Designing a minibinder against a cyanobacterial DUF4160 protein

The target is a DUF4160 domain-containing protein from Cyanophyceae.

Target sequence: MPTVFNDNGFRGMVYPNDHDPVHVHAYKRGSQAKINAKTLELIAVMGEYSKKDLKKAKQLTAKYQAVIFEKWEELYG

Starting binder: SLRRRLLRLAHEIFGLAARGASRATVERYLMRLFRLAESSDDGMEMAFLTWDAYEDPRLRPRFEAFAAR

Predicted complex (target, then binder):
């Protein structure tokens, strides 16, 4: 499983699919946010994800943006 | 084993979806799956494959290929 960060209680994971833009899953305690890695916009949420947590997850996505794109290209290029 | 428990729950999720269970119900089971899987890299991959196959049935073969390993 290609984890790209563990930071501030969030586990960021890249799991490419054919129908979404390049994205990362910001996982926290059963809930997760699928975030567009280019625009930082929320694609989808499963479970509960507070506005505060979403803001932090977007910040972390931006922080690790280069690693996310690099991993995506490695897996699905 | 953890793998067998994960597979059983994944198949239960697919069964719920096939029977027309509400999205809220399926999501509750998916959250259980992720909580069970979170201690294992392979478990997390299976959980994502399950979620993707629920969202898009065309992705079910990817789940099946992983489950067969």
């Amino acid at each position: 499983m290609p984890t790209v960060f563990n930071d501030n209680g969030f586990r960021g994971m890249v799991y490419p699919n054919d129908h979404d833009p390049v994205h990362v899953h910001a996982y926290k305690r059963g809930s997760q946010a699928k975030i567009n890695a280019k625009t930082l916009e929320l694609i989808a949420v499963m479970g509960e994800y507070s506005k505060k947590d979403l803001k932090k997850a977007k910040q972390l996505t931006a922080k690790y943006q280069a690693v996310i794109f690099e991993k995506w290209e490695e897996l699905y290029g | 084993s953890l793998r067998r428990r994960l597979l059983r729950l994944a198949h239960e999720i697919f069964g719920l979806a096939a029977r027309g269970a509400s999205r809220a119900t399926v999501e509750r089971y998916l959250m259980r799956l992720f909580r069970l899987a979170e201690s294992s890299d392979d478990g997390m991959e299976m959980a994502f494959l399950t979620w993707d196959a629920y969202e898009d049935p065309r992705l079910r073969p990817r789940f099946e290929a992983f489950a067969a390993r």

All structures here are modeled, so every effect on binding is a prediction rather than a measurement.

The first round makes the mutation A47L in binder helix 3, where Ala47 has no steady contact with the target. The A47L variant is predicted to bind far worse than the starting design, which remains our baseline. No reliable binding pose emerges. Leucine may be too large among its present neighbors.

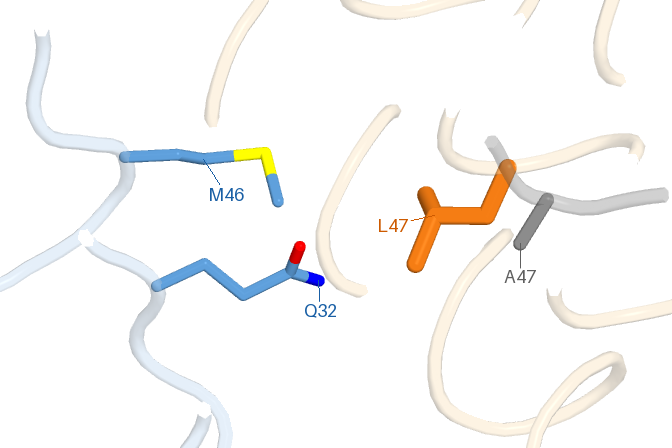
A47L beside target Gln32 and Met46, with the old side chain in gray, the new in orange and the target's residues in blue. In every panel, a dashed line is a polar contact in that particular model; a bond that most other predictions lack is treated as absent in the text.

Next comes M44E, also in helix 3, where Met44 rests against target Met1, Met13 and Tyr27. This mutation appears in the model to impair binding severely, and the binder's placement becomes uncertain. Burying a carboxylate against these largely nonpolar side chains is probably costly.

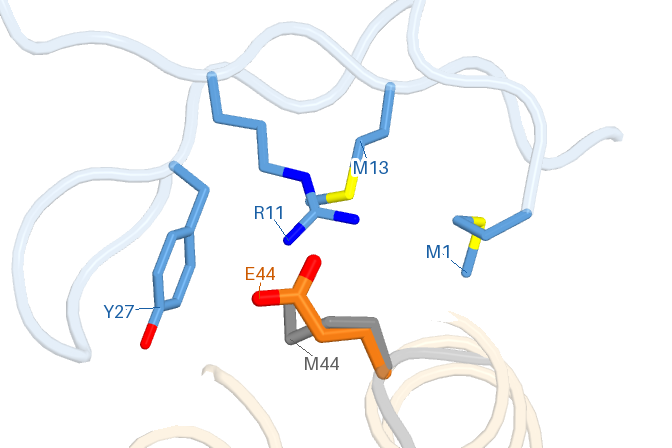
M44E laid onto the earlier design's pose, with target Met1, Arg11, Met13 and Tyr27.

R19H changes a helix 1 arginine that has no lasting target contact. Per the model, it probably lowers affinity. His19 stays clear of the target too, while binder Trp51 and Arg62 pick up target Ala44 and Asn17, respectively. The contacts do not explain the loss.

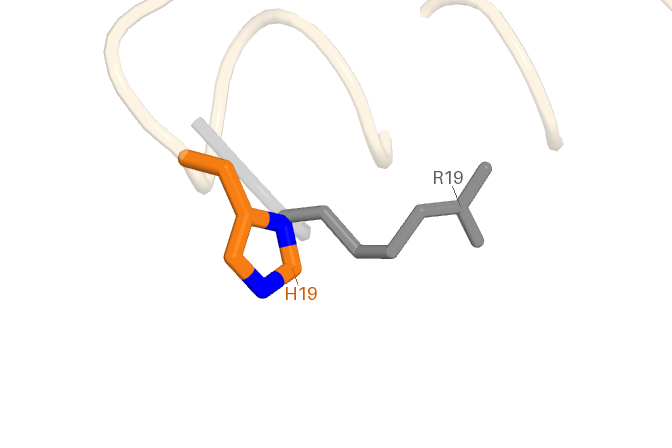
R19H, with no target residue close enough to draw.

The next round pairs F48H with L59F. Phe48, in helix 3, lies against target Met1, Met13, Tyr15, His25 and Gln32, and Leu59, in helix 4, against target His19. The variant is predicted to bind about as well, so the baseline stands. His48 keeps those partners except Met1 and hydrogen bonds to Gln32, while Phe59 still meets His19. The new bond may offset lost packing, though the two mutations cannot be judged separately.

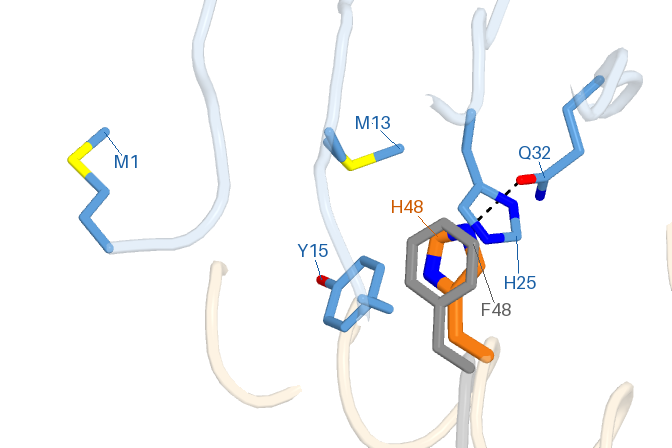
F48H with target Met1, Met13, Tyr15, His25 and Gln32.

Now consider F34S in helix 2. Phe34 covers target Tyr27, Gln32 and Met46, with a backbone hydrogen bond to Tyr27. As modeled, the mutation appears to leave binding essentially unaffected, and it is not kept. Ser34 touches target Gly30 and hydrogen bonds to Gln32, while binder Trp51 gains target Ala33 and Ala44. The large ring at position 34 seems dispensable.

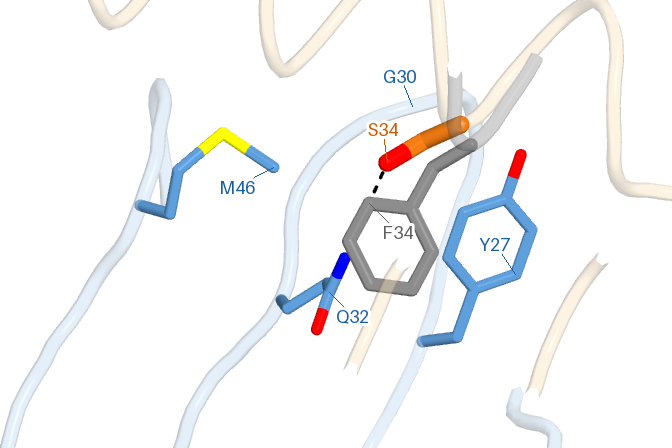
F34S with target Tyr27, Gly30, Gln32 and Met46.

E27Y, L30Q and M44F arrive together. Glu27 and Leu30, in helix 2, both lean on target Met46, and Met44 sits on target Met1, Met13 and Tyr27. Per the model, the trio probably lowers affinity sharply. No dependable pose is found. Poorer packing around Met46 or a rigid ring at position 44 could be responsible.

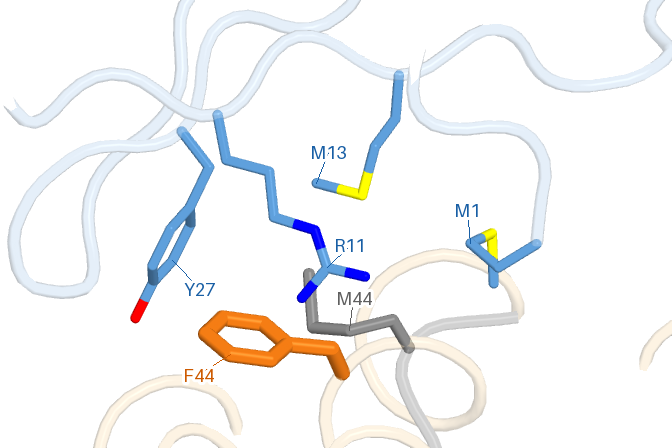
M44F with target Met1, Arg11, Met13 and Tyr27.

F48R and L59I revisit the phenylalanine on the target's Met13, Tyr15 and His25 patch and the leucine on target His19. This variant is expected to bind far worse, with no clear docking arrangement. A charge forced into the patch is a plausible cause, but Ile59 may contribute.

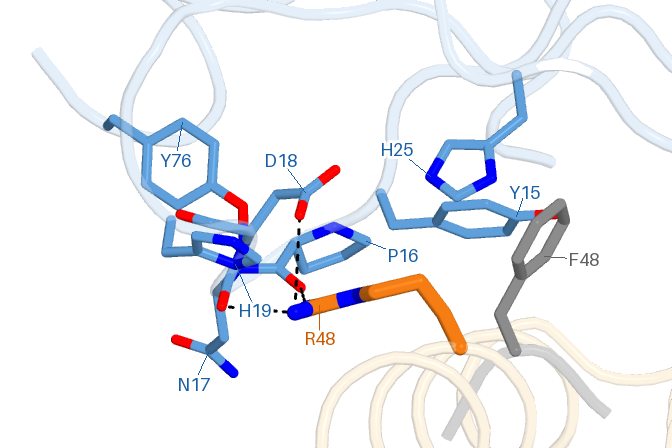
F48R with target residues including Tyr15, His19 and His25.

The following round combines R35H, E38D and F48M. In helix 2, Arg35 touches target Arg29 and Gly30, while Glu38 lies against target Tyr27, hydrogen bonds to it, and makes a backbone hydrogen bond with target Arg11. Phe48 occupies its usual patch. The modeled combination appears to impair binding, and its pose is unresolved. The shorter aspartate might not reach Tyr27, though any of the three could be at fault.

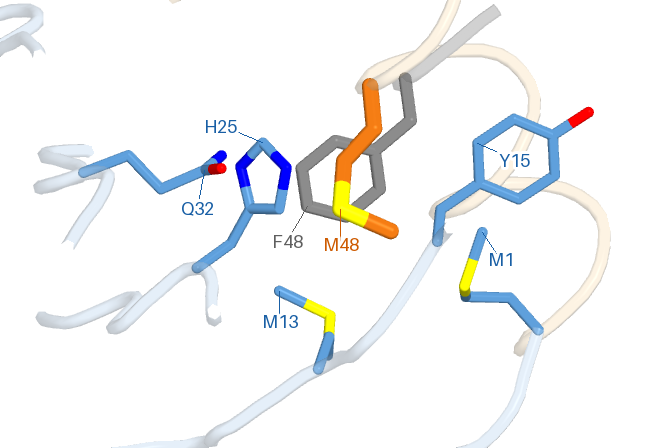
F48M, from the R35H and E38D combination, with target Met1, Met13, Tyr15, His25 and Gln32.

M31R, E38M and F48M alter those same Glu38 and Phe48 sites, plus Met31, which contacts target Gly30, Met46 and Gly47 from helix 2. Per the model, affinity probably falls, and again no pose is trustworthy. Methionine cannot replace glutamate's hydrogen bond to Tyr27, but this round and the previous one also share F48M, so the cause stays open.

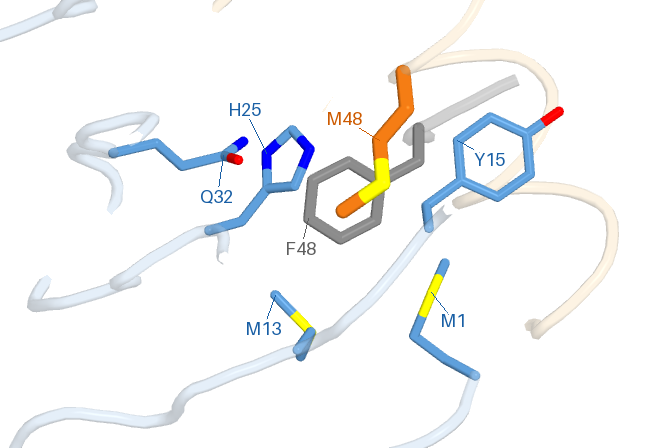
F48M, from the M31R and E38M combination, with target Met1, Met13, Tyr15, His25 and Gln32.

We turn to M31V, F34G and D41E. Met31 and Phe34 both contact target Met46 and nearby residues, and Asp41, in helix 3, forms a salt bridge with target Arg11. The variant is predicted to bind better and becomes the baseline. Val31 touches only target Gly30, and Gly34 keeps the backbone bond to Tyr27. Glu41 preserves the salt bridge while reaching target Met1 and hydrogen bonding to Thr3. Binder Met44 and Phe48 gain target Arg11 and Tyr27, respectively. Smaller side chains may let helix 2 settle closer while the longer acid reaches farther, but no mutation can take sole credit.

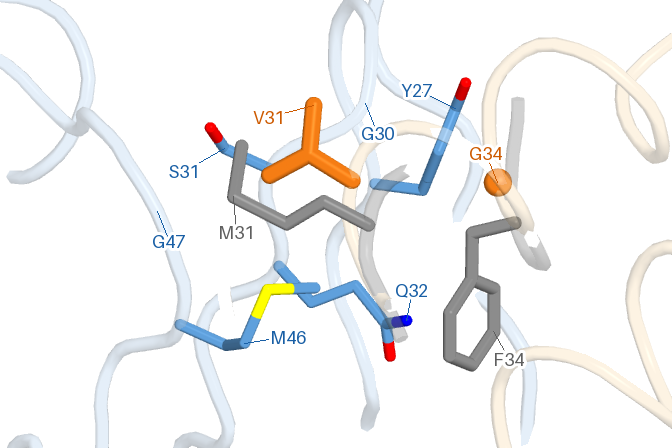
M31V and F34G with target Tyr27, Gly30, Gln32 and Met46.

On this baseline we try A47L with F48I. Ala47 only grazes target Gln32, and Phe48 now contacts target Met13, His25, Tyr27 and Gln32. In the model the pair appears to enhance binding, and both are carried forward. Leu47 takes over Tyr27 and Gln32, Ile48 fits against Met13, Tyr15 and His25, and binder Tyr54 gains target Met46. Recall that A47L alone fared very badly. Shrinking residue 34, residue 48 or both may have made room for it, so a mutation's value depends on its surroundings.

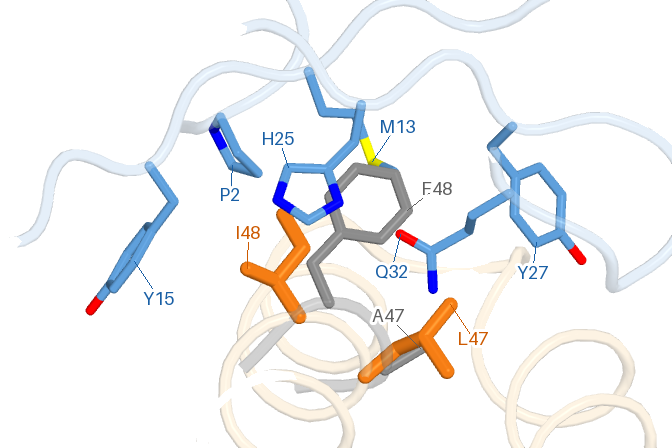
F48I and A47L with target Met13, Tyr15, His25, Tyr27 and Gln32.

Next are W51V and R62G. Trp51, in helix 3, spans target His25, Gln32, Lys34, Ala44, Val45 and Met46. Arg62, in helix 4, touches target Asn17 and hydrogen bonds to the backbone of Pro16. Per the model, the pair probably lowers affinity greatly. The binder adopts a different pose, with Val51 merely brushing the target's N-terminus, Arg11 and Met13, and Gly62 making no steady contact. Losing the broad indole ring likely removes an anchor, although the lost arginine may matter too.

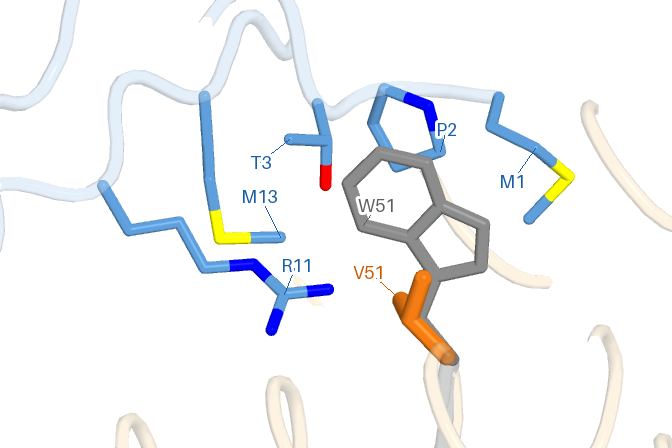
W51V, with the old binder laid onto the new pose, near target Met1, Pro2, Thr3, Arg11 and Met13.

L59K replaces a leucine that now rests on target Asn17 and His19. The L59K variant is predicted to bind better and becomes the baseline. Lys59 trades those contacts for a salt bridge with target Asp20. This polar loop seems to reward a complementary charge more than nonpolar packing.

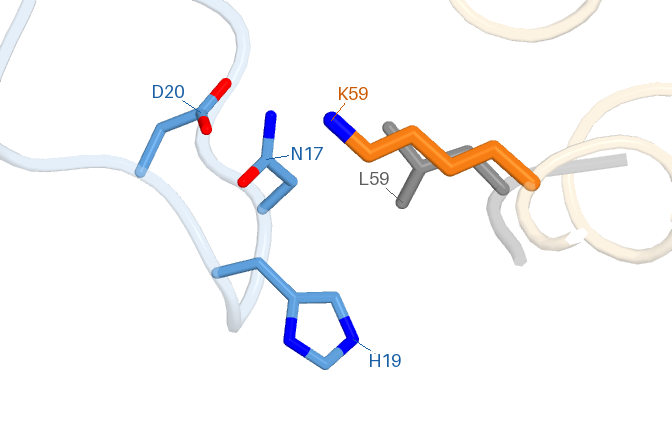
L59K with target Asn17, His19 and Asp20.

Another round brings L30N, E38Y and E41A. Leu30 touches target Met46, and Glu38 bonds to target Arg11 and Tyr27. Glu41 contacts target Met1 and Pro2, hydrogen bonds to Thr3 and pairs with Arg11. The modeled set appears to impair binding heavily. Asn30 still meets Met46, but Tyr38 keeps only its packing against Tyr27, and Ala41 scarcely reaches Met1. Dismantling the polar network around Arg11 is the likeliest explanation.

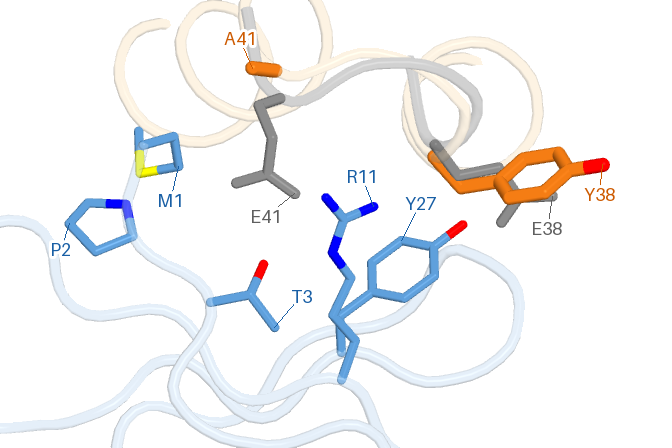
E41A and E38Y with target Met1, Pro2, Thr3, Arg11 and Tyr27.

E41K changes only the glutamate that holds target Thr3 and Arg11. Per the model, it probably lowers affinity drastically. Lys41 retains just a faint contact with target Met1, and binder Met44 loses Arg11. The lysine gives up the salt bridge and presumably repels the arginine, which argues for an acid here.

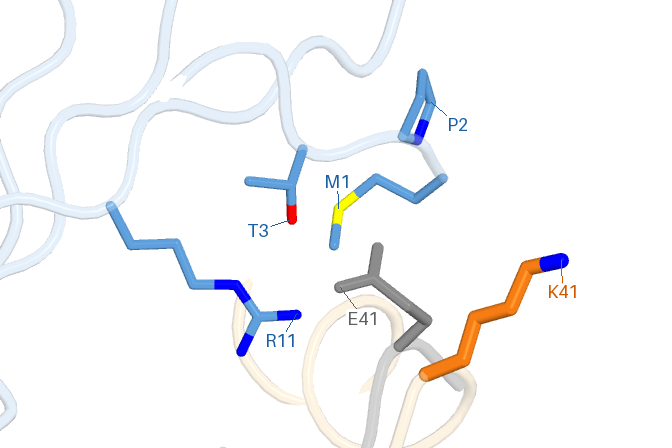
E41K with target Met1, Pro2, Thr3 and Arg11.

V31R replaces the valine that sits on target Gly30. The V31R variant is expected to bind worse. Arg31 touches Gly30 and adds target Gly47, so lost contact does not explain the result. Its bulk, or its charge near target Arg29, may be unwelcome.

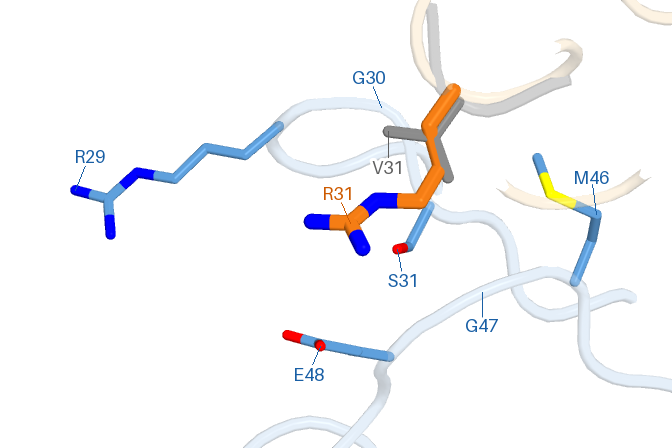
V31R with target Arg29, Gly30, Met46, Gly47 and Glu48.

The best design overall carries M31V, F34G, D41E, A47L, F48I and L59K. It is predicted to bind far better than the start, with a confidently modeled interface.

Final binder: SLRRRLLRLAHEIFGLAARGASRATVERYLVRLGRLAESSEDGMEMLILTWDAYEDPRKRPRFEAFAAR

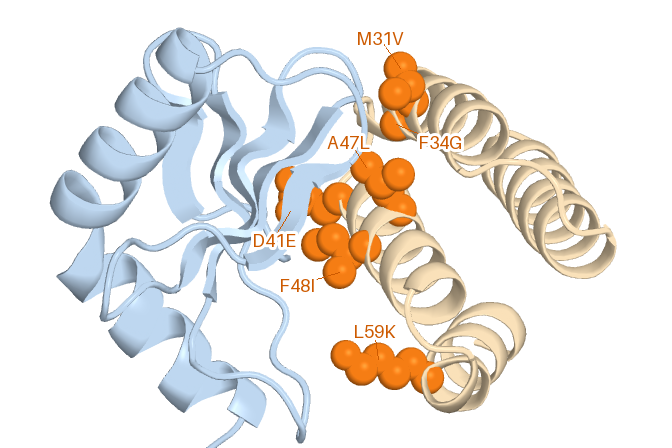
The final complex, with the target in pale blue, the binder in pale orange and the side chains that differ from the start as orange spheres.

The predictions favor a largely nonpolar face on binder helix 3, with Met44, Leu47 and Ile48 covering target Met13, Tyr15, His25 and Tyr27, and a large aromatic at 51 reaching across to Met46. In helix 2 they favor small residues at 31 and 34, a combination in which Leu47 also fits, with Glu27 and Leu30 retained against target Met46. Around this core they favor matched polar partners: Glu38 for target Tyr27, Glu41 for Thr3 and Arg11, and Lys59 for Asp20, with Arg62 retained beside Pro16.

The predictions disfavor an acid at binder position 44, lysine at 41, arginine at 31 and leucine at 47 amid the original bulky neighbors. Less certainly, since these mutations come only in combinations, they warn against arginine at 48, shrinking Trp51 and replacing Glu38.